# Reshaping a minibinder against an Ecp2 effector domain protein

Our target is an Ecp2 effector protein domain-containing protein from Mycosphaerellaceae.

Here is its sequence: MQFATTILTLLAATSALAAPVDSNTSSLQARKVAPEQSTCKAYRNDMVNVNESVFIVTLGRPYLGGGRCKELRDKINGVAKVNYMKCSGSSGKTNTKLAIHSDMQGANIANMNRGLKAAYPEIKFNCPTSIYNP

And here is the 93-residue minibinder we start from: GLSKKEKLAAVDAIIEEVEAFNKELDEDPEPDEVYTFNRLKRYVDAILPGHPKYNKIINELTRIAMQVGKKSKEEIKRKYKEWIKKLRKIVES

This is the structural model for those sequences.
């Protein structure tokens, strides 16, 4: 089923050279996330010997020095397995950013929004519920 | 495969991706090193398919990405710069 993929490796190389840089329109203006809102990006971690999904979540709540990070990790982990999580402040600490590393399993990917909601019931989360990586 | 000129253009694209990541390092205390790794690996896959030094290049890239947040941003920027130099030398030889 995947033999065409091998031939496309050379085409992917050519496409990479010609591919548009989506980040070329990135604004110098930092995007503050409004209260009760969030952004989420998710990817497979392509590093060798790592089989995990990474969720980068920015949410509209003050960082407050990170004192809640363990509590938040534990709440998320109760719903979607968390192997590793970092918390930080963004947008002058008016936002909180989470970097969540989870096993590459369908249940964790499908449940991450519920896990985040358990930690922040007042925030709307929109993480991708599928991560394609052949 | 790619011509030498095309491989050097891919190295230039890698430089642009690293410059974008270096700006993220300055502006964001938790930059997205996994996203950057994935994009850089796609370029290396195009430049060095089947190359004897492929694993060395990818393993070094992996080590840099794993050190983000553990080493200073100045050290991380330096490591990416040195990694790019090694990759360019391979392409030019």
């Amino acid at each position: 089923m995947q033999f065409a993929t091998t031939i496309l490796t050379l085409l992917a190389a050519t496409s990479a050279l010609a591919a548009p840089v989506d980040s070329n329109t990135s604004s110098l203006q930092a995007r503050k996330v409004a209260p009760e809102q969030s952004t989420c990006k998710a990817y497979r971690n392509d590093m060798v010997n790592v089989n995990e999904s990474v969720f980068i979540v920015t949410l509209g709540r003050p960082y407050l020095g990170g004192g809640r990070c363990k509590e938040l990790r534990d709440k998320i982990n109760g719903v979607a397995k968390v192997n590793y999580m970092k918390c930080s402040g963004s947008s002058g600490k008016t936002n909180t950013k989470l970097a969540i590393h989870s096993d590459m399993q369908g249940a964790n990917i499908a449940n991450m929004n519920r896990g985040l909601k358990a930690a922040y019931p007042e925030i709307k989360f929109n993480c991708p519920t599928s991560i394609y990586n052949p | 495969g790619l011509s030498k000129k095309e491989k050097l253009a891919a190295v230039d694209a890698i430089i642009e991706e690293v410059e974008a990541f270096n700006k993220e390092l300055d502006e964001d205390p938790e930059p997205d090193e996994v996203y950057t790794f994935n994009r850089l690996k796609r370029y290396v896959d195009a430049i060095l398919p089947g190359h004897p030094k492929y694993n060395k290049i990818i393993n070094e890239l992996t080590r840099i990405a794993m050190q983000v947040g553990k080493k200073s941003k100045e050290e991380i920027k330096r490591k990416y710069k040195e990694w790019i130099k090694k990759l360019r030398k391979i392409v030019e030889s």

Every structure and outcome you will meet is computed, and none rests on a measurement.

## Helix 2 and the target around Tyr43

We begin with Tyr43→Glu in the binder's second helix. This tyrosine, which happens to share its number with one on the target, makes no lasting contact across the interface. The predicted verdict is neutral, so the starting design remains our template, the best design so far. Glutamate finds no partner either, and although the binder's Val34 lets go of target Val54, position 43 seems to contribute little.

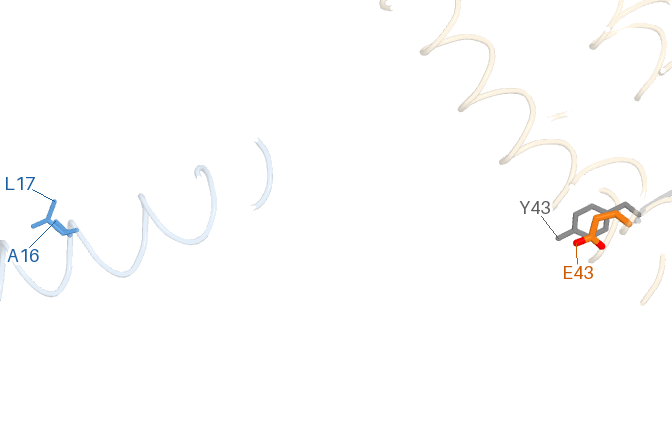
Tyr43→Glu near target Ala16 and Leu17, with the old side chain in gray, the new one in orange and target residues in blue. In every panel, a dashed line is a polar contact in that particular model; the text goes by what most predictions agree on, which may be fewer bonds.

Now take Val34→Leu in the same helix, where valine rests against target Asn45 and Val54. For this change, predicted binding is lower. Leucine leans on target Tyr43 and Met47 instead, and the binder's Ala65 loses its contact with Met47. Both side chains are hydrophobic, so the trouble is probably shape: leucine branches one carbon farther from the backbone.

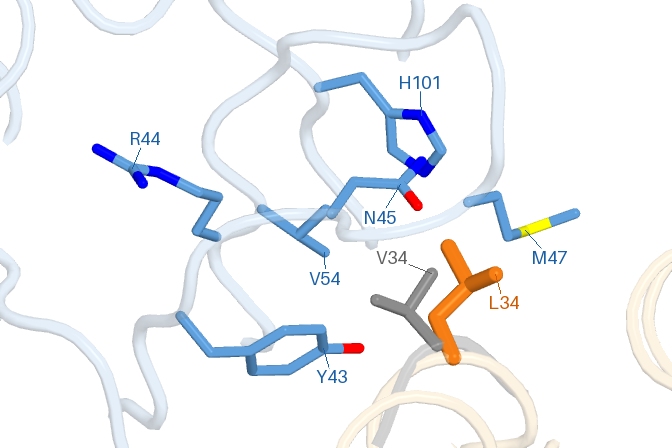
Val34→Leu among target Tyr43, Asn45, Met47 and Val54.

Next comes Phe37→Arg, one turn along, replacing a ring that lies against target Asp46 and Met47. Relative to the template, modelled binding deteriorates sharply, and no reliable bound arrangement emerges. You might expect arginine to pair with Asp46, but the ring's broad, nonpolar face apparently matters more.

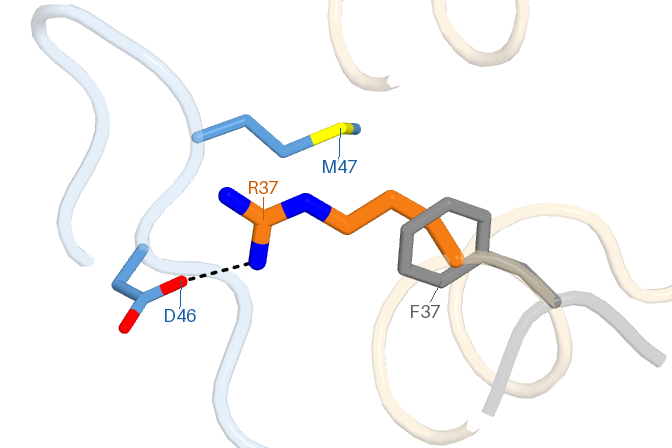
Phe37→Arg beside target Asp46 and Met47.

With Tyr35→Trp, we enlarge a helix 2 ring that sits against target Tyr43. This variant's predicted binding is stronger than the template's, so it becomes the new template. The binder shifts, and tryptophan keeps the same partner. Its double ring plausibly covers more of that tyrosine.

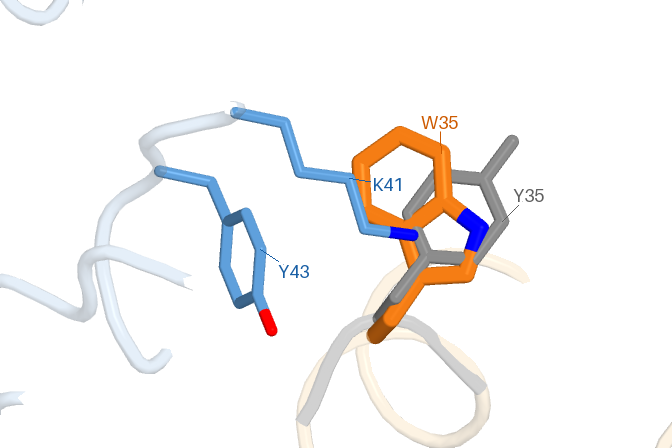
Tyr35→Trp beside target Lys41 and Tyr43.

On that background we try Val34→Ile, with the valine now touching target Tyr43 and Asn45. The computed verdict is a gain, and we carry it forward. Isoleucine holds both partners and reaches target Val54 too. As the binder resettles, its Asp32 meets target Tyr43 and its Trp35 backbone forms a hydrogen bond to that residue, while Ala65 leaves target Met47. Unlike leucine, isoleucine adds a carbon while keeping valine's branch at the beta carbon, next to the backbone, which may be why it fits.

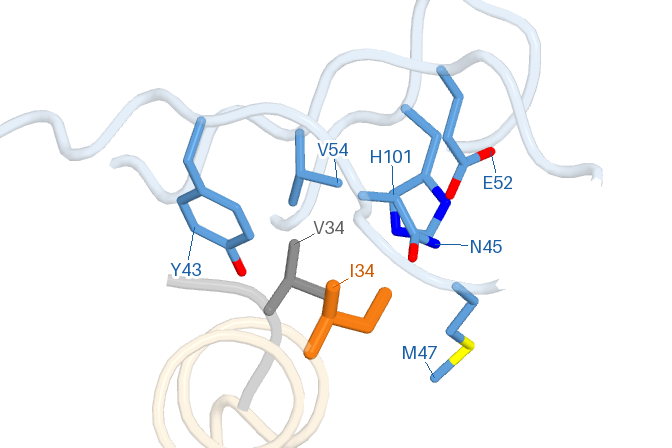
Val34→Ile among target Tyr43, Asn45, Met47 and Val54.

What about Trp35→Pro? In our template, the tryptophan lies against target Lys41 and Tyr43, and makes that backbone hydrogen bond. For proline, predicted binding is lower. It still touches Tyr43, but it has neither a broad aromatic surface nor an amide hydrogen to donate, and those losses are the likely cost. The binder also moves: its Pro31 and Glu33 engage target Lys86, while its Glu30 loses a salt bridge to that lysine and contacts with target Ser88 and Lys97.

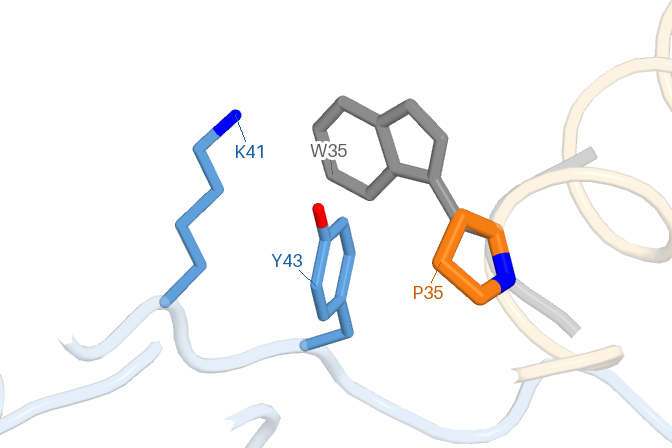
Trp35→Pro beside target Lys41 and Tyr43.

## The binder's loop and the target's strands

In the loop before helix 2, Asp28→Arg replaces a residue that forms a salt bridge with target Lys97. Against the template, computed binding deteriorates severely. Two positive charges now sit close together, the binder shifts, and its Ile34 comes away from target Val54. Turning an attraction into a repulsion is the natural explanation.

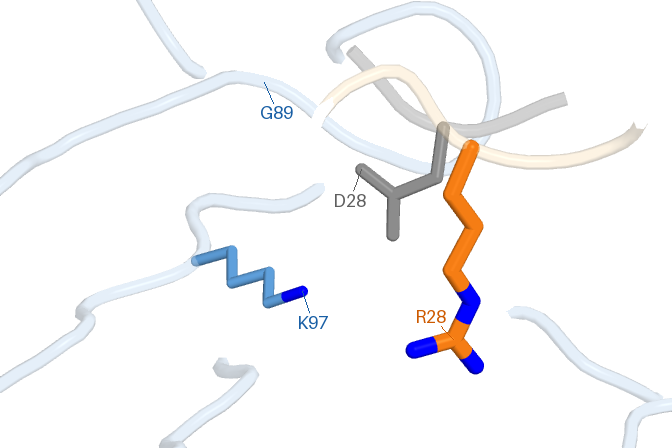
Asp28→Arg near target Gly89 and Lys97.

Our next step is Ile34→Met, where isoleucine nestles among target Tyr43, Asn45 and Val54. The methionine variant is predicted to bind far more weakly than the template. It cannot be placed with confidence, so we have no new contacts to inspect. Methionine is nonpolar but long, flexible and unbranched, which again suggests that this site selects for shape.

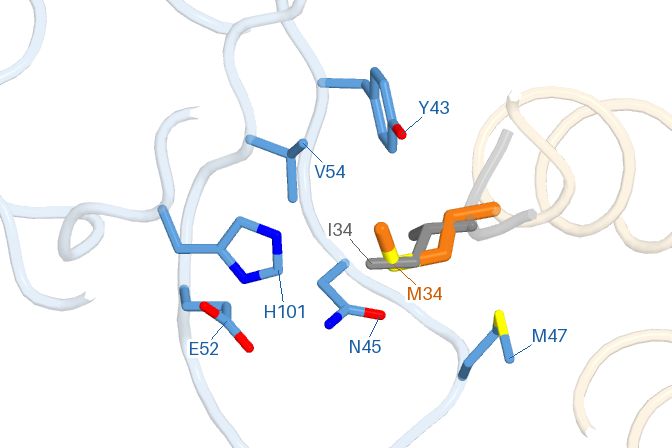
Ile34→Met among target Tyr43, Asn45, Met47 and Val54.

Back in the loop, consider Glu30→Asn. The glutamate lies against target Lys86 and Ser88, forms a salt bridge with Lys86, and hydrogen-bonds through its backbone to target Lys97. The predicted verdict is a gain, and asparagine joins the template. It gives up the salt bridge, keeps the other contacts and adds a hydrogen bond to Ser88. The binder also shifts, its Ile34 trading target Val54 for Met47. An exposed salt bridge can be worth little in water, so a short, well-placed amide may be the better bargain.

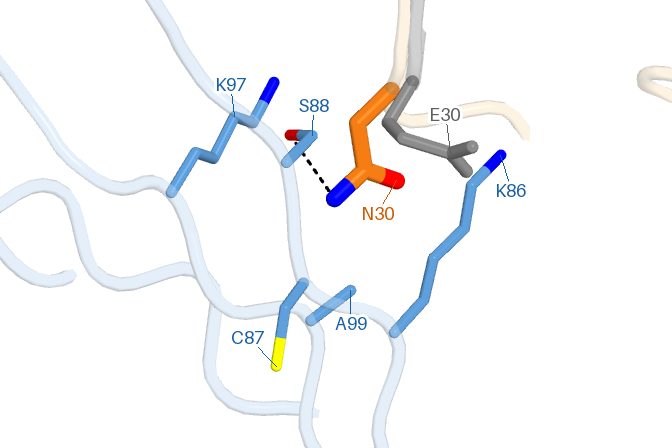
Glu30→Asn beside target Lys86, Ser88 and Lys97.

## The outer helices and the loop

Out on helix 4, Glu82→Lys reverses the charge of a residue with no regular partner on the target. For this change, modelled binding is lower. Lysine has no partner either, yet the binder moves: its Thr62 and Met66 leave target Met47, while Ala65 picks up that methionine and Ile34 regains target Val54. Nothing in the contacts at position 82 explains the loss.

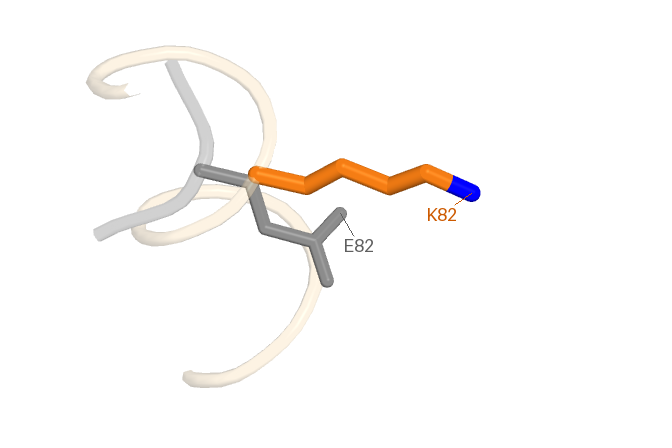
Glu82→Lys, with no target residue near enough to be drawn.

Then we have Asn30→Gln, which lengthens the loop residue touching target Lys86, Ser88 and Lys97 by one carbon. Relative to the template, predicted binding deteriorates. Glutamine keeps the same contacts, hydrogen bonds included, but the binder shifts, its Met66 leaving target Met47 as Ile34 reaches target Val54. Since asparagine outdoes both glutamate and glutamine, we can infer that the shorter reach suits this spot.

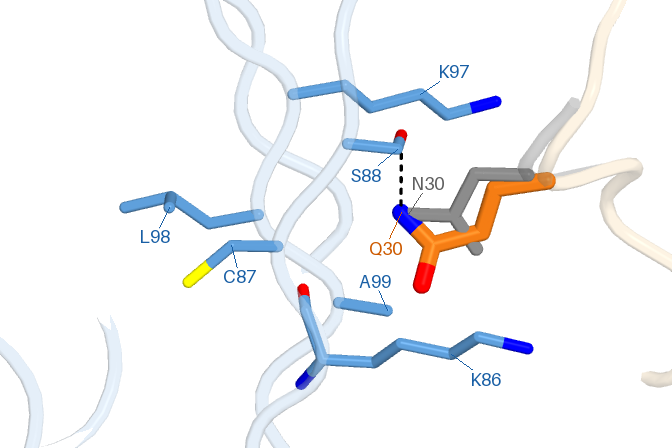
Asn30→Gln beside target Lys86, Ser88 and Lys97.

On helix 1, Lys23→Leu changes a residue that leans on the target's Leu28. Here the variant's computed binding is far weaker than the template's, with no dependable placement on the target. Leucine against leucine sounds reasonable, and the contacts do not explain the result. Perhaps the lysine's charge or reach matters.

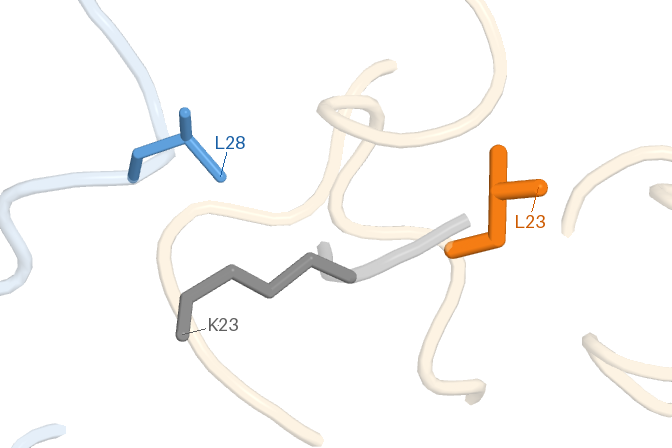
Lys23→Leu near target Leu28, with the variant overlaid on the template's pose.

## Helices 2 and 3 around target Met47

This step combines Asp28→Gly in the loop with Thr62→Gly in helix 3. The aspartate pairs with target Lys97, and the threonine rests on target Met47. The predicted verdict is a heavy loss. Gly28 holds on to nothing, and Gly62 only grazes Met47. The binder moves and its Met66 leaves that methionine; new contacts, including a salt bridge from its Glu27 to target Arg31, do not compensate. Lost side chains and a floppier backbone could both contribute, and we cannot divide the blame between the changes.

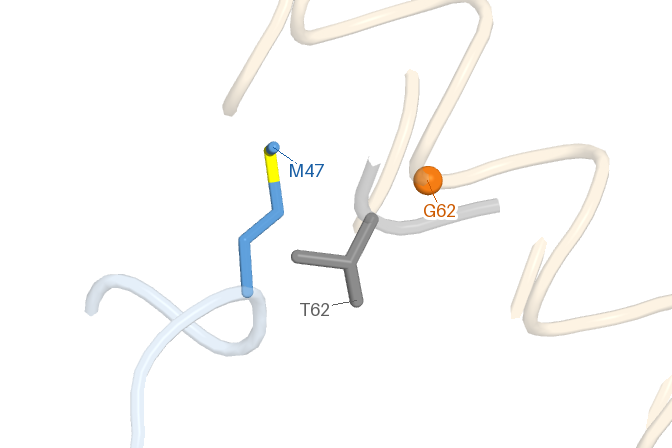
Thr62→Gly beside target Met47.

Now Ile34→Lys puts a positive charge where isoleucine touches target Tyr43, Asn45 and Met47. For lysine, expected binding is much lower, and no convincing complex forms. A long, charged side chain probably fits this patch poorly and pays to shed its water.

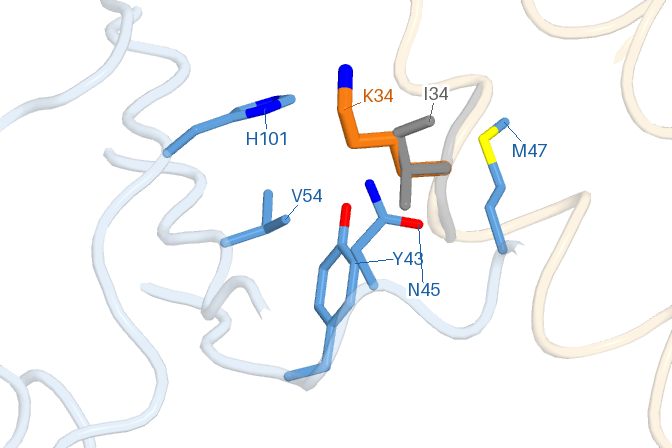
Ile34→Lys overlaid on the template's pose, among target Tyr43, Asn45, Met47 and Val54.

Along helix 2, we make Asn38→His and Arg42→Lys together. The asparagine sits against target Asp46 and hydrogen-bonds to the target backbone at Arg44 and Asp46, while the arginine just brushes target Pro134. Compared with the template, modelled binding deteriorates greatly, leaving no trustworthy arrangement to examine. Histidine is the likelier culprit, since its ring may not reproduce the amide's hydrogen bonds, but neither change is tested alone.

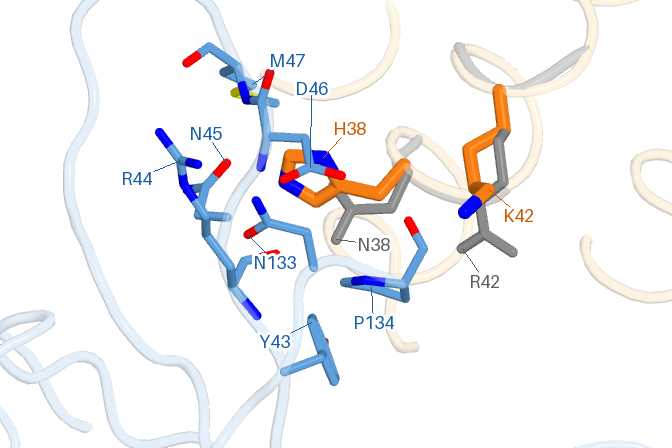
Asn38→His and Arg42→Lys overlaid on the template's pose, near target Arg44, Asp46 and Pro134.

Ile34→Glu offers a negative charge to isoleucine's neighbours on the target, Tyr43, Asn45 and Met47. This variant's predicted binding is far weaker than the template's, and its position on the target is uncertain. With both charges faring badly, the site appears to want a nonpolar side chain of a particular shape.

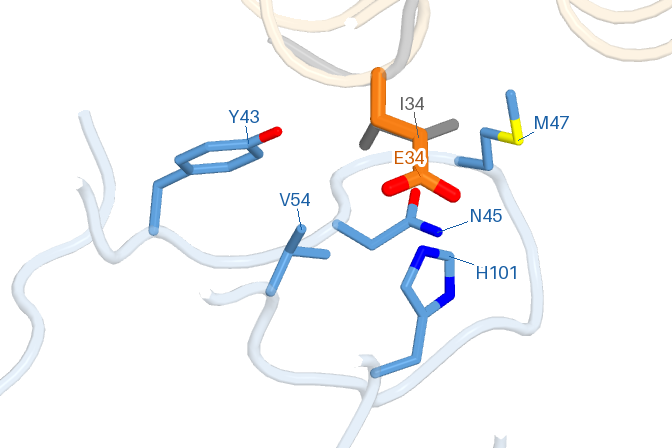
Ile34→Glu overlaid on the template's pose, among target Tyr43, Asn45, Met47 and Val54.

Now pair Glu33→Tyr in helix 2 with Thr62→Asp in helix 3. The glutamate has no consistent target contact, and the threonine lies against target Met47. The computed verdict is a gain, and both changes enter the template. Tyr33 lightly touches target Met47 and His101. Asp62 rests against target Met47 and Val48 and hydrogen-bonds to the Val48 backbone. As the binder adjusts, its Ile34 moves from Met47 back to target Val54, and Ala65 replaces Met66 against Met47. A carboxylate accepting a hydrogen bond from a backbone amide is an appealing explanation, but either change, or both, could be responsible.

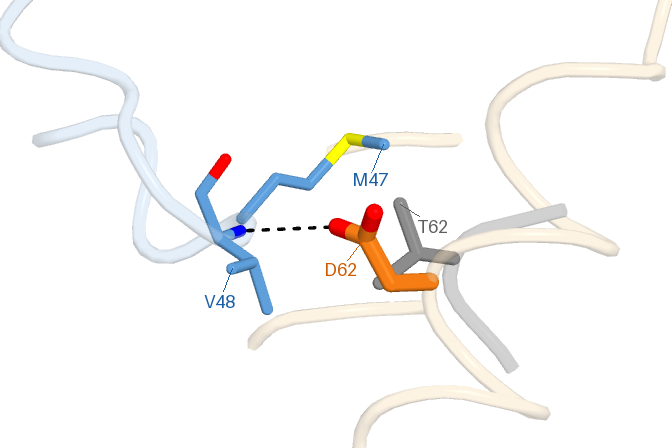
Thr62→Asp beside target Met47 and Val48.

## The interface as a whole

That template is our best design, predicted to bind far better than the start, and its interface is modelled with confidence. It carries Glu30→Asn, Glu33→Tyr, Val34→Ile, Tyr35→Trp and Thr62→Asp.

Here is its sequence: GLSKKEKLAAVDAIIEEVEAFNKELDEDPNPDYIWTFNRLKRYVDAILPGHPKYNKIINELDRIAMQVGKKSKEEIKRKYKEWIKKLRKIVES

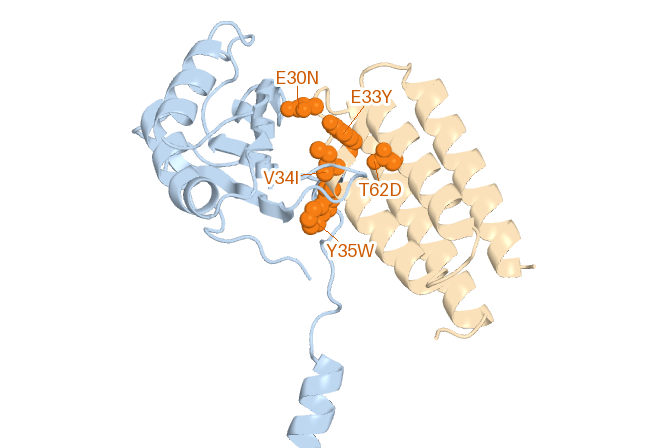
The whole final complex, with the target in pale blue, the binder in pale orange and the side chains that differ from the start as orange spheres.

So what does this target want? In the binder's loop, the predictions favor an acid at position 28, facing target Lys97, and a short amide at 30, against target Lys86 and Ser88. The binder's Asp32 also pairs with target Lys41 and hydrogen-bonds to target Tyr43, although we never vary it.

On helix 2, they favor a beta-branched, nonpolar residue at 34, with isoleucine the best of those tried against target Tyr43, Asn45 and Val54. They also favor a large aromatic at 35 over Tyr43, and phenylalanine at 37 against target Asp46 and Met47. Evidence from paired changes, which is less certain, supports keeping asparagine at 38 and combining tyrosine at 33 with aspartate at 62 on helix 3. Both Asn38 and Asp62 hydrogen-bond to the target's backbone.

The predictions steer us away from a positive charge at 28, longer side chains at 30, leucine, methionine or either charge at 34, proline at 35, arginine at 37, and glycines at 28 and 62 together. They also favor keeping the binder's Lys23 and Glu82, since even changes away from the main interface can lower predicted binding.